The target is a DUF3892 domain-containing protein from Rhodobacterales.

Target sequence: MAAPAQVTWVKTDPSGAEILKLGGTRRSFFSKSSWELSAREAIALVEQDEWRFYVEVDEKKGWLEVLEQPDGTRKFSNQGPIQILT

Starting antibody Fv, with heavy (HC) and light (LC) chains each numbered sequentially: VH: EVQLVESGGGLVQPGGSLRLSCAASGFTDDDDFTHWVRQAPGKGLEWVASIDPDDGETSYADSVKGRFTISADTSKNTAYLQMNSLRAEDTAVYYCARYVATVEKDDDRPTLKDEDYWGQGTLVTVSS VL: DIQMTQSPSSLSASVGDRVTITCRASQSDYGERAWYQQKPGKAPKLLIYSIFNLTSGVPSRFSGSRSGTDFTLTISSLQPEDFATYYCQQGDEESGTFGQGTKVEIK

In silico complex, binder last:
Amino acid sequence: MAAPAQVTWVKTDPSGAEILKLGGTRRSFFSKSSWELSAREAIALVEQDEWRFYVEVDEKKGWLEVLEQPDGTRKFSNQGPIQILT
Amino acid sequence: EVQLVESGGGLVQPGGSLRLSCAASGFTDDDDFTHWVRQAPGKGLEWVASIDPDDGETSYADSVKGRFTISADTSKNTAYLQMNSLRAEDTAVYYCARYVATVEKDDDRPTLKDEDYWGQGTLVTVSS
Amino acid sequence: DIQMTQSPSSLSASVGDRVTITCRASQSDYGERAWYQQKPGKAPKLLIYSIFNLTSGVPSRFSGSRSGTDFTLTISSLQPEDFATYYCQQGDEESGTFGQGTKVEIK
């Protein structure tokens, strides 16, 4: 099971359609740390089952999803829970 | 030079109390979680309690809830385990531990690095 | 607290053998998984965190994996210095439960 990381901010392209960077905190039973990753780096962690990313609303976790685009590339969905940061 | 040192162990009668200390030195930050883990003679590891010193959030194993209290003093980079109503089954070596997590980017690949630090343990014997 | 069932409880193996130790959590909720080595008279040492990641200085013959609700520590070619007791741990929001341990003895 991948380690959860709370996303507290994102940076998008000028149109707001694509998440380019994200950052936040990683808190587990063991430890906490601050982090900042490009979307490509963060997606790699998700695909390797090393990390999972979420936003927190009213003490509930909303998980980010990675989508495969028609050209085979990957991006984070800009729909659902992540919208509280955009 | 990073070091954790437990102290405060000893012999105590059932129903008695002890306070353990976990003094940290050489750590970059004073806000790391402290964990207490115990090991009875000849037995396995048992997690006891944990604290985040920044917000004071604590967690306890069911076996010690209501009897043990973990606390932290960030100005001294020290955590404490107050043990009350001690029982024979609390006899163990008590370790404190911390984990330091960083994100490193080697060759364009981000990796999470966790390092653990443990003290040498302090013995608590609960016996009549 | 979550129950952690670790197997086997002990094993004997020869130098060069492949050794596999399995840990199953009673629940498959979110949580971190770790593996530890402990030698007699010493504090435990983290080998693997987040299921797959080796701690600095841990030899590459150690690896972690997951299959469904089970997670596994493998030593691909057992060495004399690997004689120790191994523990799994699950850390969730409320607890950090250890497995019962596996003692590895070298024939």
């Amino acid at each position: 099971m991948a380690a959860p990381a709370q996303v507290t901010w994102v940076k998008t392209d000028p149109s707001g359609a694509e998440i380019l960077k994200l950052g936040g905190t990683r808190r587990s039973f063991f430890s906490k740390s601050s982090w900042e990753l490009s979307a490509r780096e963060a997606i790699a962690l998700v695909e390797q089952d090393e990390w999972r990313f979420y936003v927190e609303v009213d003490e509930k976790k909303g998980w980010l999803e990675v989508l495969e685009q028609p050209d085979g590339t990957r991006k984070f969905s800009n729909q659902g829970p992540i919208q509280i940061l955009t | 030079e990073v070091q954790l040192v437990e102290s405060g162990g000893g012999l105590v009668q059932p129903g008695g109390s002890l306070r353990l200390s976990c003094a940290a030195s050489g750590f970059t930050d004073d806000d790391d979680f402290t964990h207490w883990v115990r090991q009875a003679p000849g037995k396995g590891l048992e997690w006891v309690a944990s604290i985040d010193p920044d917000d004071g959030e604590t967690s306890y194993a069911d076996s010690v809830k209501g009897r043990f209290t973990i606390s932290a003093d960030t100005s001294k980079n020290t955590a404490y385990l107050q043990m009350n109503s001690l029982r024979a089954e609390d006899t163990a070596v008590y370790y404190c531990a911390r984990y330091v997590a960083t994100v490193e980017k080697d060759d364009d690949r981000p990796t999470l690095k966790d390092e653990d630090y443990w003290g040498q343990g302090t013995l608590v014997t609960v016996s009549s | 607290d979550i129950q952690m069932t670790q197997s086997p409880s002990s094993l004997s193996a020869s130098v060069g053998d492949r050794v596999t130790i399995t840990c199953r959590a009673s629940q498959s909720d979110y949580g971190e998984r770790a593996w530890y080595q402990q030698k007699p008279g010493k504090a435990p040492k983290l080998l693997i965190y987040s299921i797959f990641n080796l701690t600095s200085g841990v030899p590459s013959r150690f690896s972690g994996s997951r299959s469904g609700t089970d997670f596994t520590l493998t030593i691909s070619s057992l060495q004399p210095e690997d004689f120790a007791t191994y523990y799994c741990q699950q850390g969730d929001e409320e607890s950090g439960t250890f497995g019962q341990g596996t003692k590895v003895e070298i024939k």

All structures and outcomes here are computed rather than measured, with changes in binding reflecting how a structure prediction model rates each variant's interface.

## Round 1: HC D55Q, V103Y, K105Y and D114L

HC D55 grazes target R27, V103 rests against target W51, and D114 brushes target S31. HC K105 forms a salt bridge with target E41 and a hydrogen bond to the E36 backbone.

The combination comes out ahead in the prediction and becomes the running best. HC Y103 spreads across target R26, S33, W35 and W51. HC Y105 keeps the backbone bond and trades target E41 for L37, HC L114 meets target F30, and HC Q55 stays peripheral. Better coverage of hydrophobic surface probably outweighs the lost salt bridges, including one from LC E32 to target R26, though no single edit can take the credit.

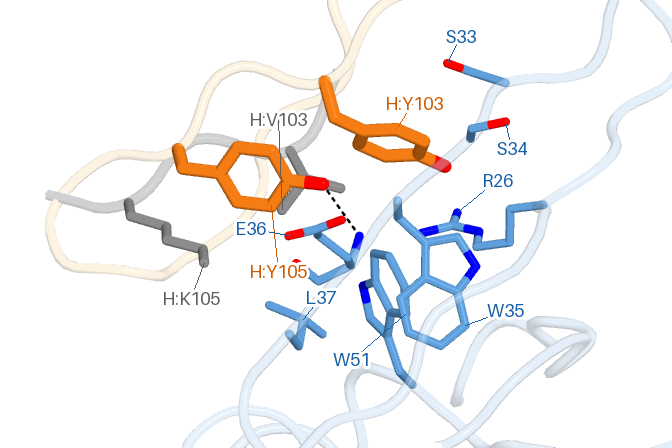
HC V103Y and K105Y, with old side chains in gray and new in orange, beside target residues including W35, L37 and W51 in blue. Each close-up shows one of several predicted models, with close polar atoms joined by dashes; some don't hold up in repeat predictions, and the text doesn't count them.

## Round 2: LC G96V

LC G96, in CDR-L3, makes only glancing contact with target F29.

Valine comes out behind, so glycine stays. The model cannot place this variant with confidence, but one plausible reading is that a branched side chain does not fit beside target F29.

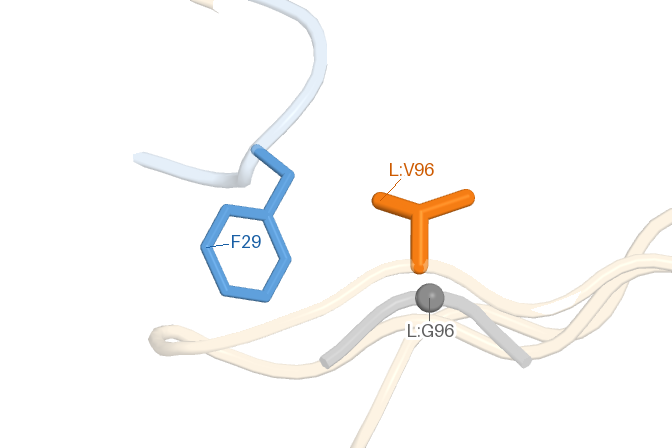
LC G96V beside target F29.

## Round 3: HC T102S

HC T102, in CDR-H3, just brushes target S33.

The prediction is level with the running best, and threonine is kept. Serine makes the same faint contact, suggesting that the threonine methyl group contributes little.

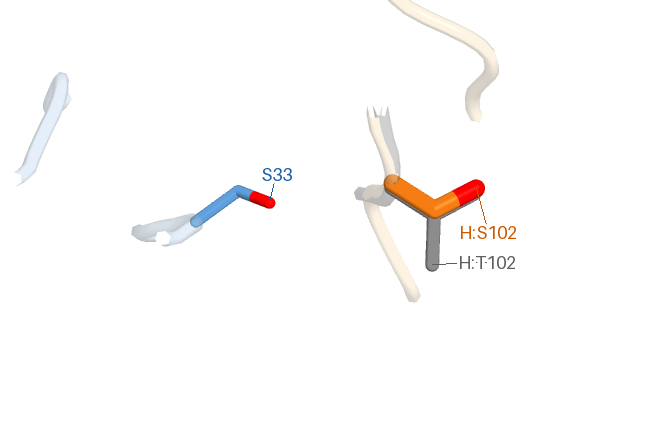
HC T102S next to target S33.

## Round 4: HC D108F

HC D108 has mixed surroundings: it forms a salt bridge with target R40 but lies against the like-charged E41.

The variant comes out about even and is not carried forward. Phenylalanine settles onto the target helix at E41, A44 and L45. Nonpolar contact and relief from repulsion may roughly offset the lost salt bridge.

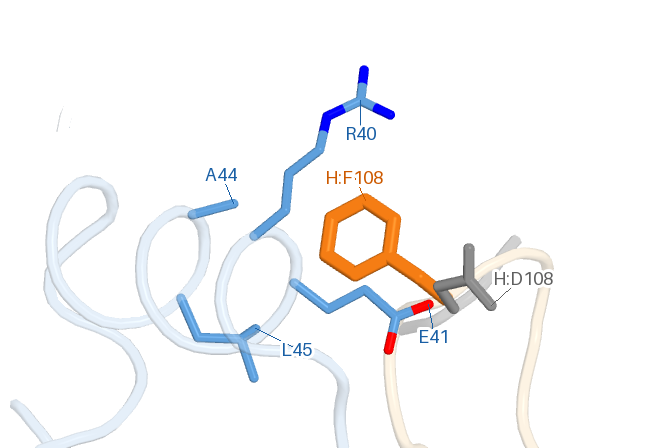
HC D108F with target R40, E41, A44 and L45.

## Round 5: LC Y30F, A34L, Q89Y and G91W

LC Y30 contacts target M1, and LC A34 sits against target F30. LC Q89 lightly touches target F29 and F30, while LC G91 skims that same F29.

This set lands far behind in the prediction and is dropped. No reliable bound arrangement emerges. Three edits add bulk around the target's paired phenylalanines, so crowding is a reasonable guess, although their individual effects cannot be separated.

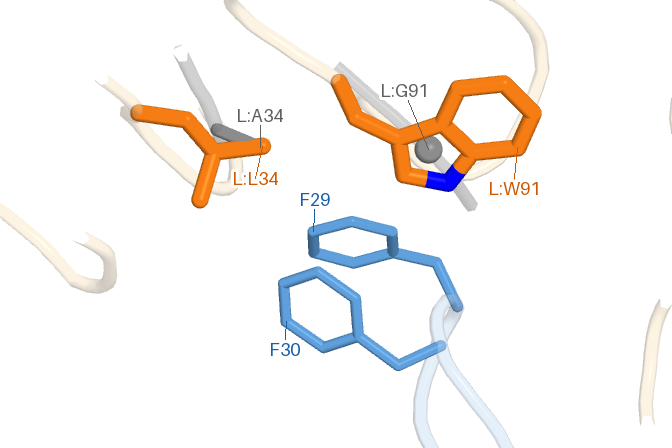
LC A34L and G91W around target F29 and F30.

## Round 6: HC Y103I

HC Y103 lies across target R26, S33, W35 and W51.

Isoleucine finishes roughly level, leaving tyrosine in place. It only grazes target S33, S34, W35 and W51. Elsewhere, HC A101 loses its backbone hydrogen bond to target S33, and HC D52 gains contact with target R27. These generally thinner contacts do not explain the even result.

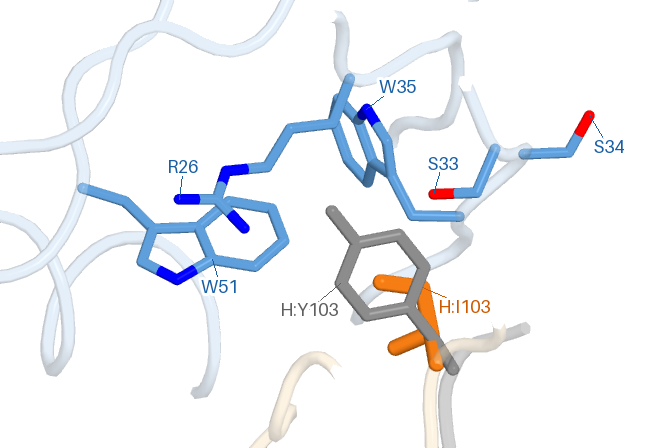
HC Y103I facing target R26, S33, W35 and W51.

## Round 7: LC D92I

LC D92, in CDR-L3, is at the edge of contact with target F29.

The prediction hardly moves, and aspartate remains. Isoleucine engages the ring no more closely, so its hydrophobic surface apparently goes unused.

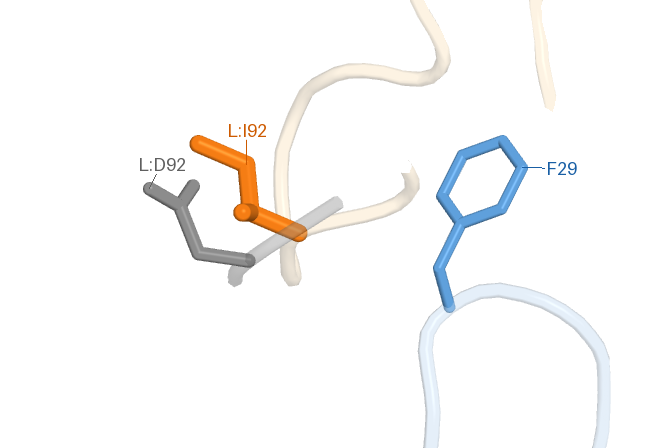
LC D92I near target F29.

## Round 8: HC A101G

HC A101 hydrogen-bonds to target S33 through its backbone.

Glycine comes out far ahead in the prediction and joins the running best. The same bond persists, so the contacts alone do not account for the gain. Removing the methyl group may ease a tight fit, or let CDR-H3 adopt backbone angles better suited to the target strand.

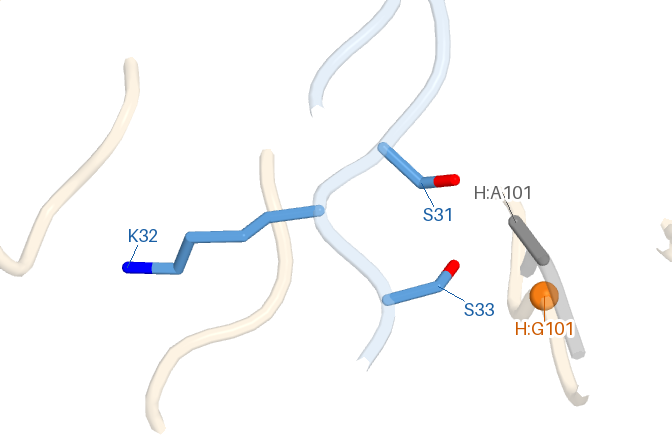
HC A101G alongside target S31, K32 and S33.

## Round 9: LC D92L

In the updated running best, LC D92 still only skims target F29.

Leucine falls behind and is discarded. Its own contact remains marginal, while HC F33 picks up target F29 and LC A34 loses target F30. The cost may come indirectly, from a shift in how those target rings sit between the chains.

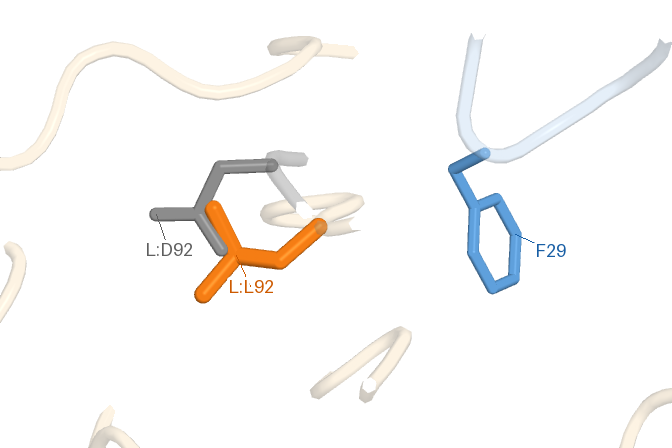
LC D92L beside target F29.

## Round 10: LC D92E

This edit keeps the charge of LC D92, on the fringe of target F29, and lengthens it by a methylene.

It comes out behind, so aspartate is retained. LC E92 makes a backbone-to-backbone hydrogen bond with target F29, which also gains contact with HC F33 and Y99. HC H35, however, lets go of target F30 and moves its hydrogen bond to the F29 backbone. As with leucine, engaging target F29 at the expense of F30 looks like a poor trade.

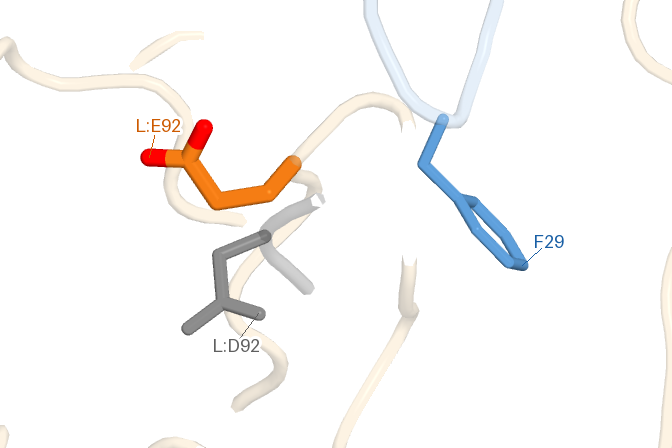
LC D92E with target F29.

## Round 11: HC Y103I

The round 6 edit is now made with HC G101 present. Here HC Y103 contacts target S33, S34, W35 and W51.

Isoleucine comes out behind this time, and tyrosine stays. The smaller side chain holds target S33 and W35 but loses S34 and W51. Perhaps the ring's reach matters more in the glycine-containing loop: an edit that is neutral in one background can be costly in another.

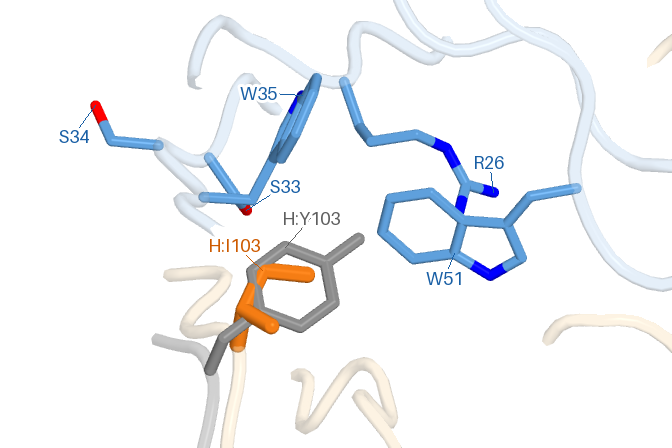
HC Y103I among target S33, S34, W35 and W51.

## Round 12: HC E57R

This edit reverses the charge of HC E57, a CDR-H2 residue salt-bridged to target R27.

The result is about a tie, and glutamate is kept. Arginine finds no consistent target partner, but HC D31 gains a salt bridge with target K32. Either that compensates or the original pair is worth little, as is common for exposed charges.

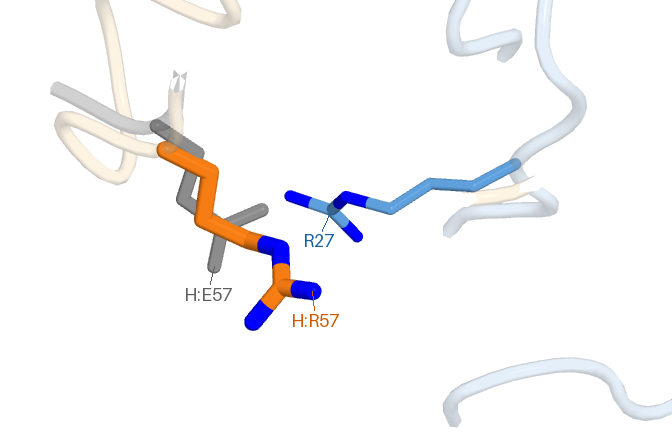
HC E57R near target R27.

## Round 13: HC F33H

HC F33, in CDR-H1, rests against target F30, S31 and K32.

Histidine comes out neither ahead nor behind and is not adopted. It retains target F30 and S31 and hydrogen-bonds to the S28 backbone. HC D29 and D31 gain salt bridges to target K32, while HC E57 loses its bridge to target R27. These exchanges seem to cancel.

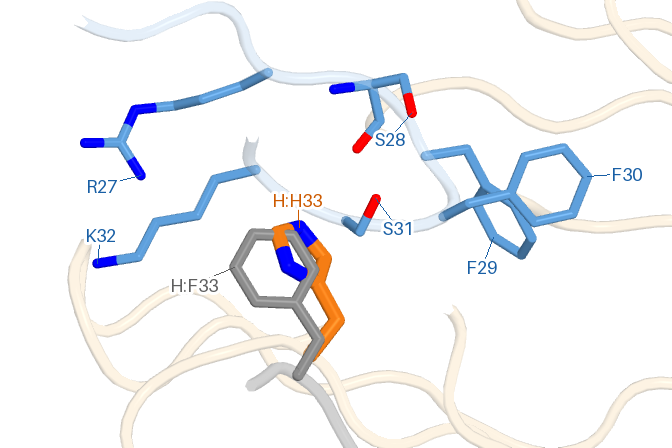
HC F33H against the target stretch from R27 to K32.

## Round 14: HC D54E

HC D54, in CDR-H2, pairs its charge with target K32.

Glutamate draws level in the prediction, so the running best stands. The salt bridge survives, probably because the flexible lysine accommodates either length of acid.

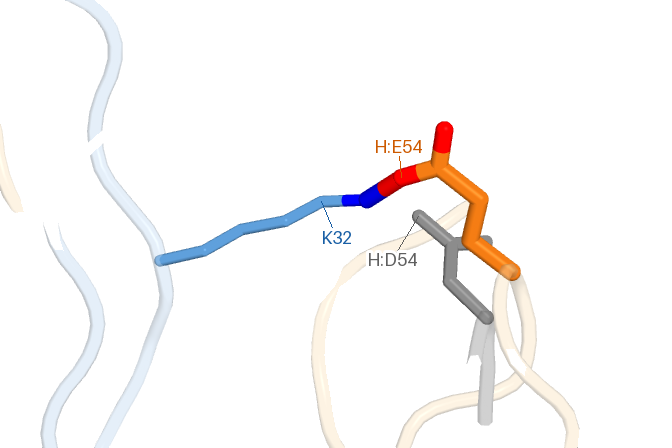
HC D54E next to target K32.

## Round 15: HC P110A

HC P110, in CDR-H3, sits on a hydrophobic patch formed by target L37, L45 and W51.

Alanine comes out ahead and is carried forward. It keeps target L45 and W51 but gives up L37. Hydrogen bonds from HC G101 to target S33 and HC Y105 to target E36 disappear, while HC D31 and D32 gain hydrogen bonds with target K32. Releasing proline's backbone constraint may let the binder resettle, bringing CDR-H1 closer to the target strand.

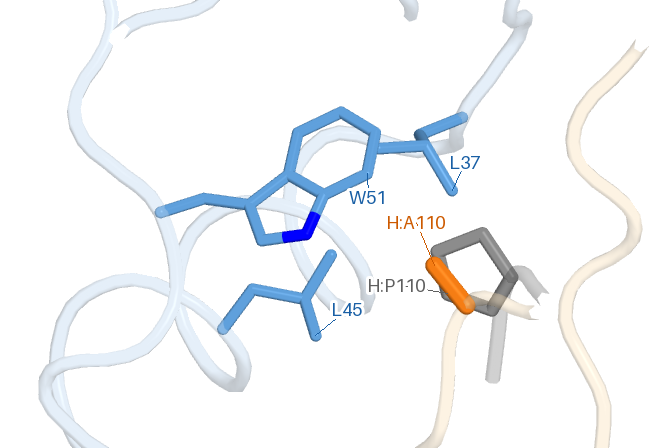
HC P110A with target L37, L45 and W51.

## Round 16: HC Y103L

HC Y103 now covers target R26, S33, W35 and W51, and its backbone hydrogen-bonds to that of target S34.

The prediction puts leucine far behind, and tyrosine is retained. Leucine holds only target S33 and W51, and the CDR-H1 hydrogen bonds gained in round 15 vanish. Some earlier contacts return, including HC G101 with target S33, but they apparently cannot replace what the broad, flat ring supports.

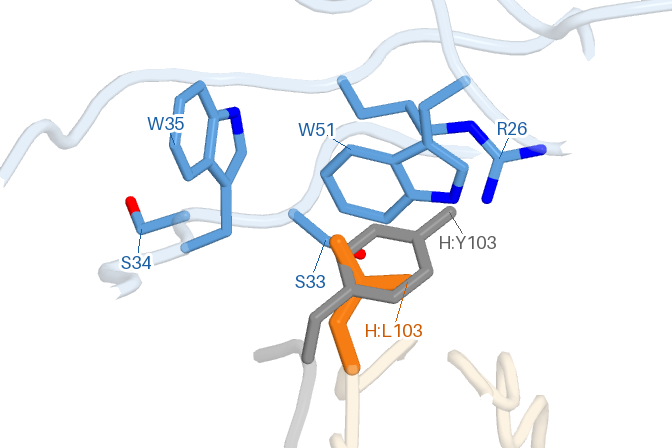
HC Y103L facing target R26, S33, S34, W35 and W51.

## The final design and what the target wants

The overall best is the round 15 design, which comes out far ahead of the start and has a confidently predicted interface. It carries HC D55Q, A101G, V103Y, K105Y, P110A and D114L, with the LC unchanged.

Final sequence: VH: EVQLVESGGGLVQPGGSLRLSCAASGFTDDDDFTHWVRQAPGKGLEWVASIDPDQGETSYADSVKGRFTISADTSKNTAYLQMNSLRAEDTAVYYCARYVGTYEYDDDRATLKLEDYWGQGTLVTVSS VL: DIQMTQSPSSLSASVGDRVTITCRASQSDYGERAWYQQKPGKAPKLLIYSIFNLTSGVPSRFSGSRSGTDFTLTISSLQPEDFATYYCQQGDEESGTFGQGTKVEIK

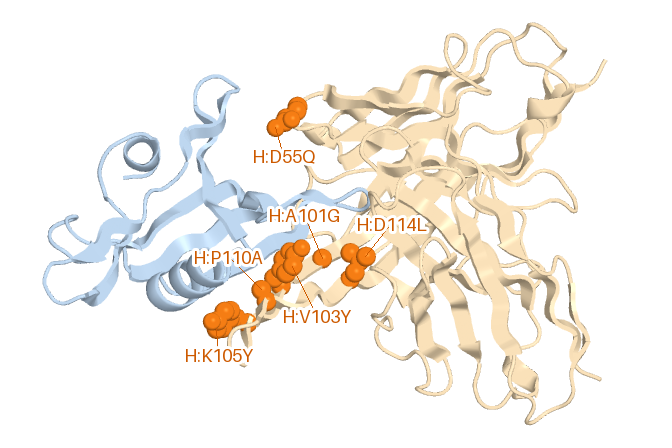
The whole final complex, with the target in pale blue, the binder in pale orange and side chains that differ from the start as orange spheres.

The predictions favor a binder that cradles the target's F29 and F30 loop with aromatic and nonpolar surface. HC F33, H35, W47, Y99 and L114 provide it, helped by LC E32, and HC H35 also hydrogen-bonds to the target F30 backbone.

They also favor a CDR-H3 that combines broad rings with small residues. Tyrosine at HC 103 spans target W35 and W51, and tyrosine at HC 105, never tested alone, covers target L37, E41 and L45. Glycine at HC 101 and alanine at HC 110 each help as single edits, glycine by a large margin. Acids at HC 52, 54 and 57 complement target R27 and K32, although HC 54 tolerates a longer acid and HC 57 even a charge reversal.

The predictions disfavor aliphatic replacements for HC Y103 once HC G101 is present, and added LC bulk near the target loop, whether as G96V or the set containing A34L, Q89Y and G91W. LC 92 is best left as aspartate, since no replacement comes out ahead and those that fall behind both cost contact with target F30.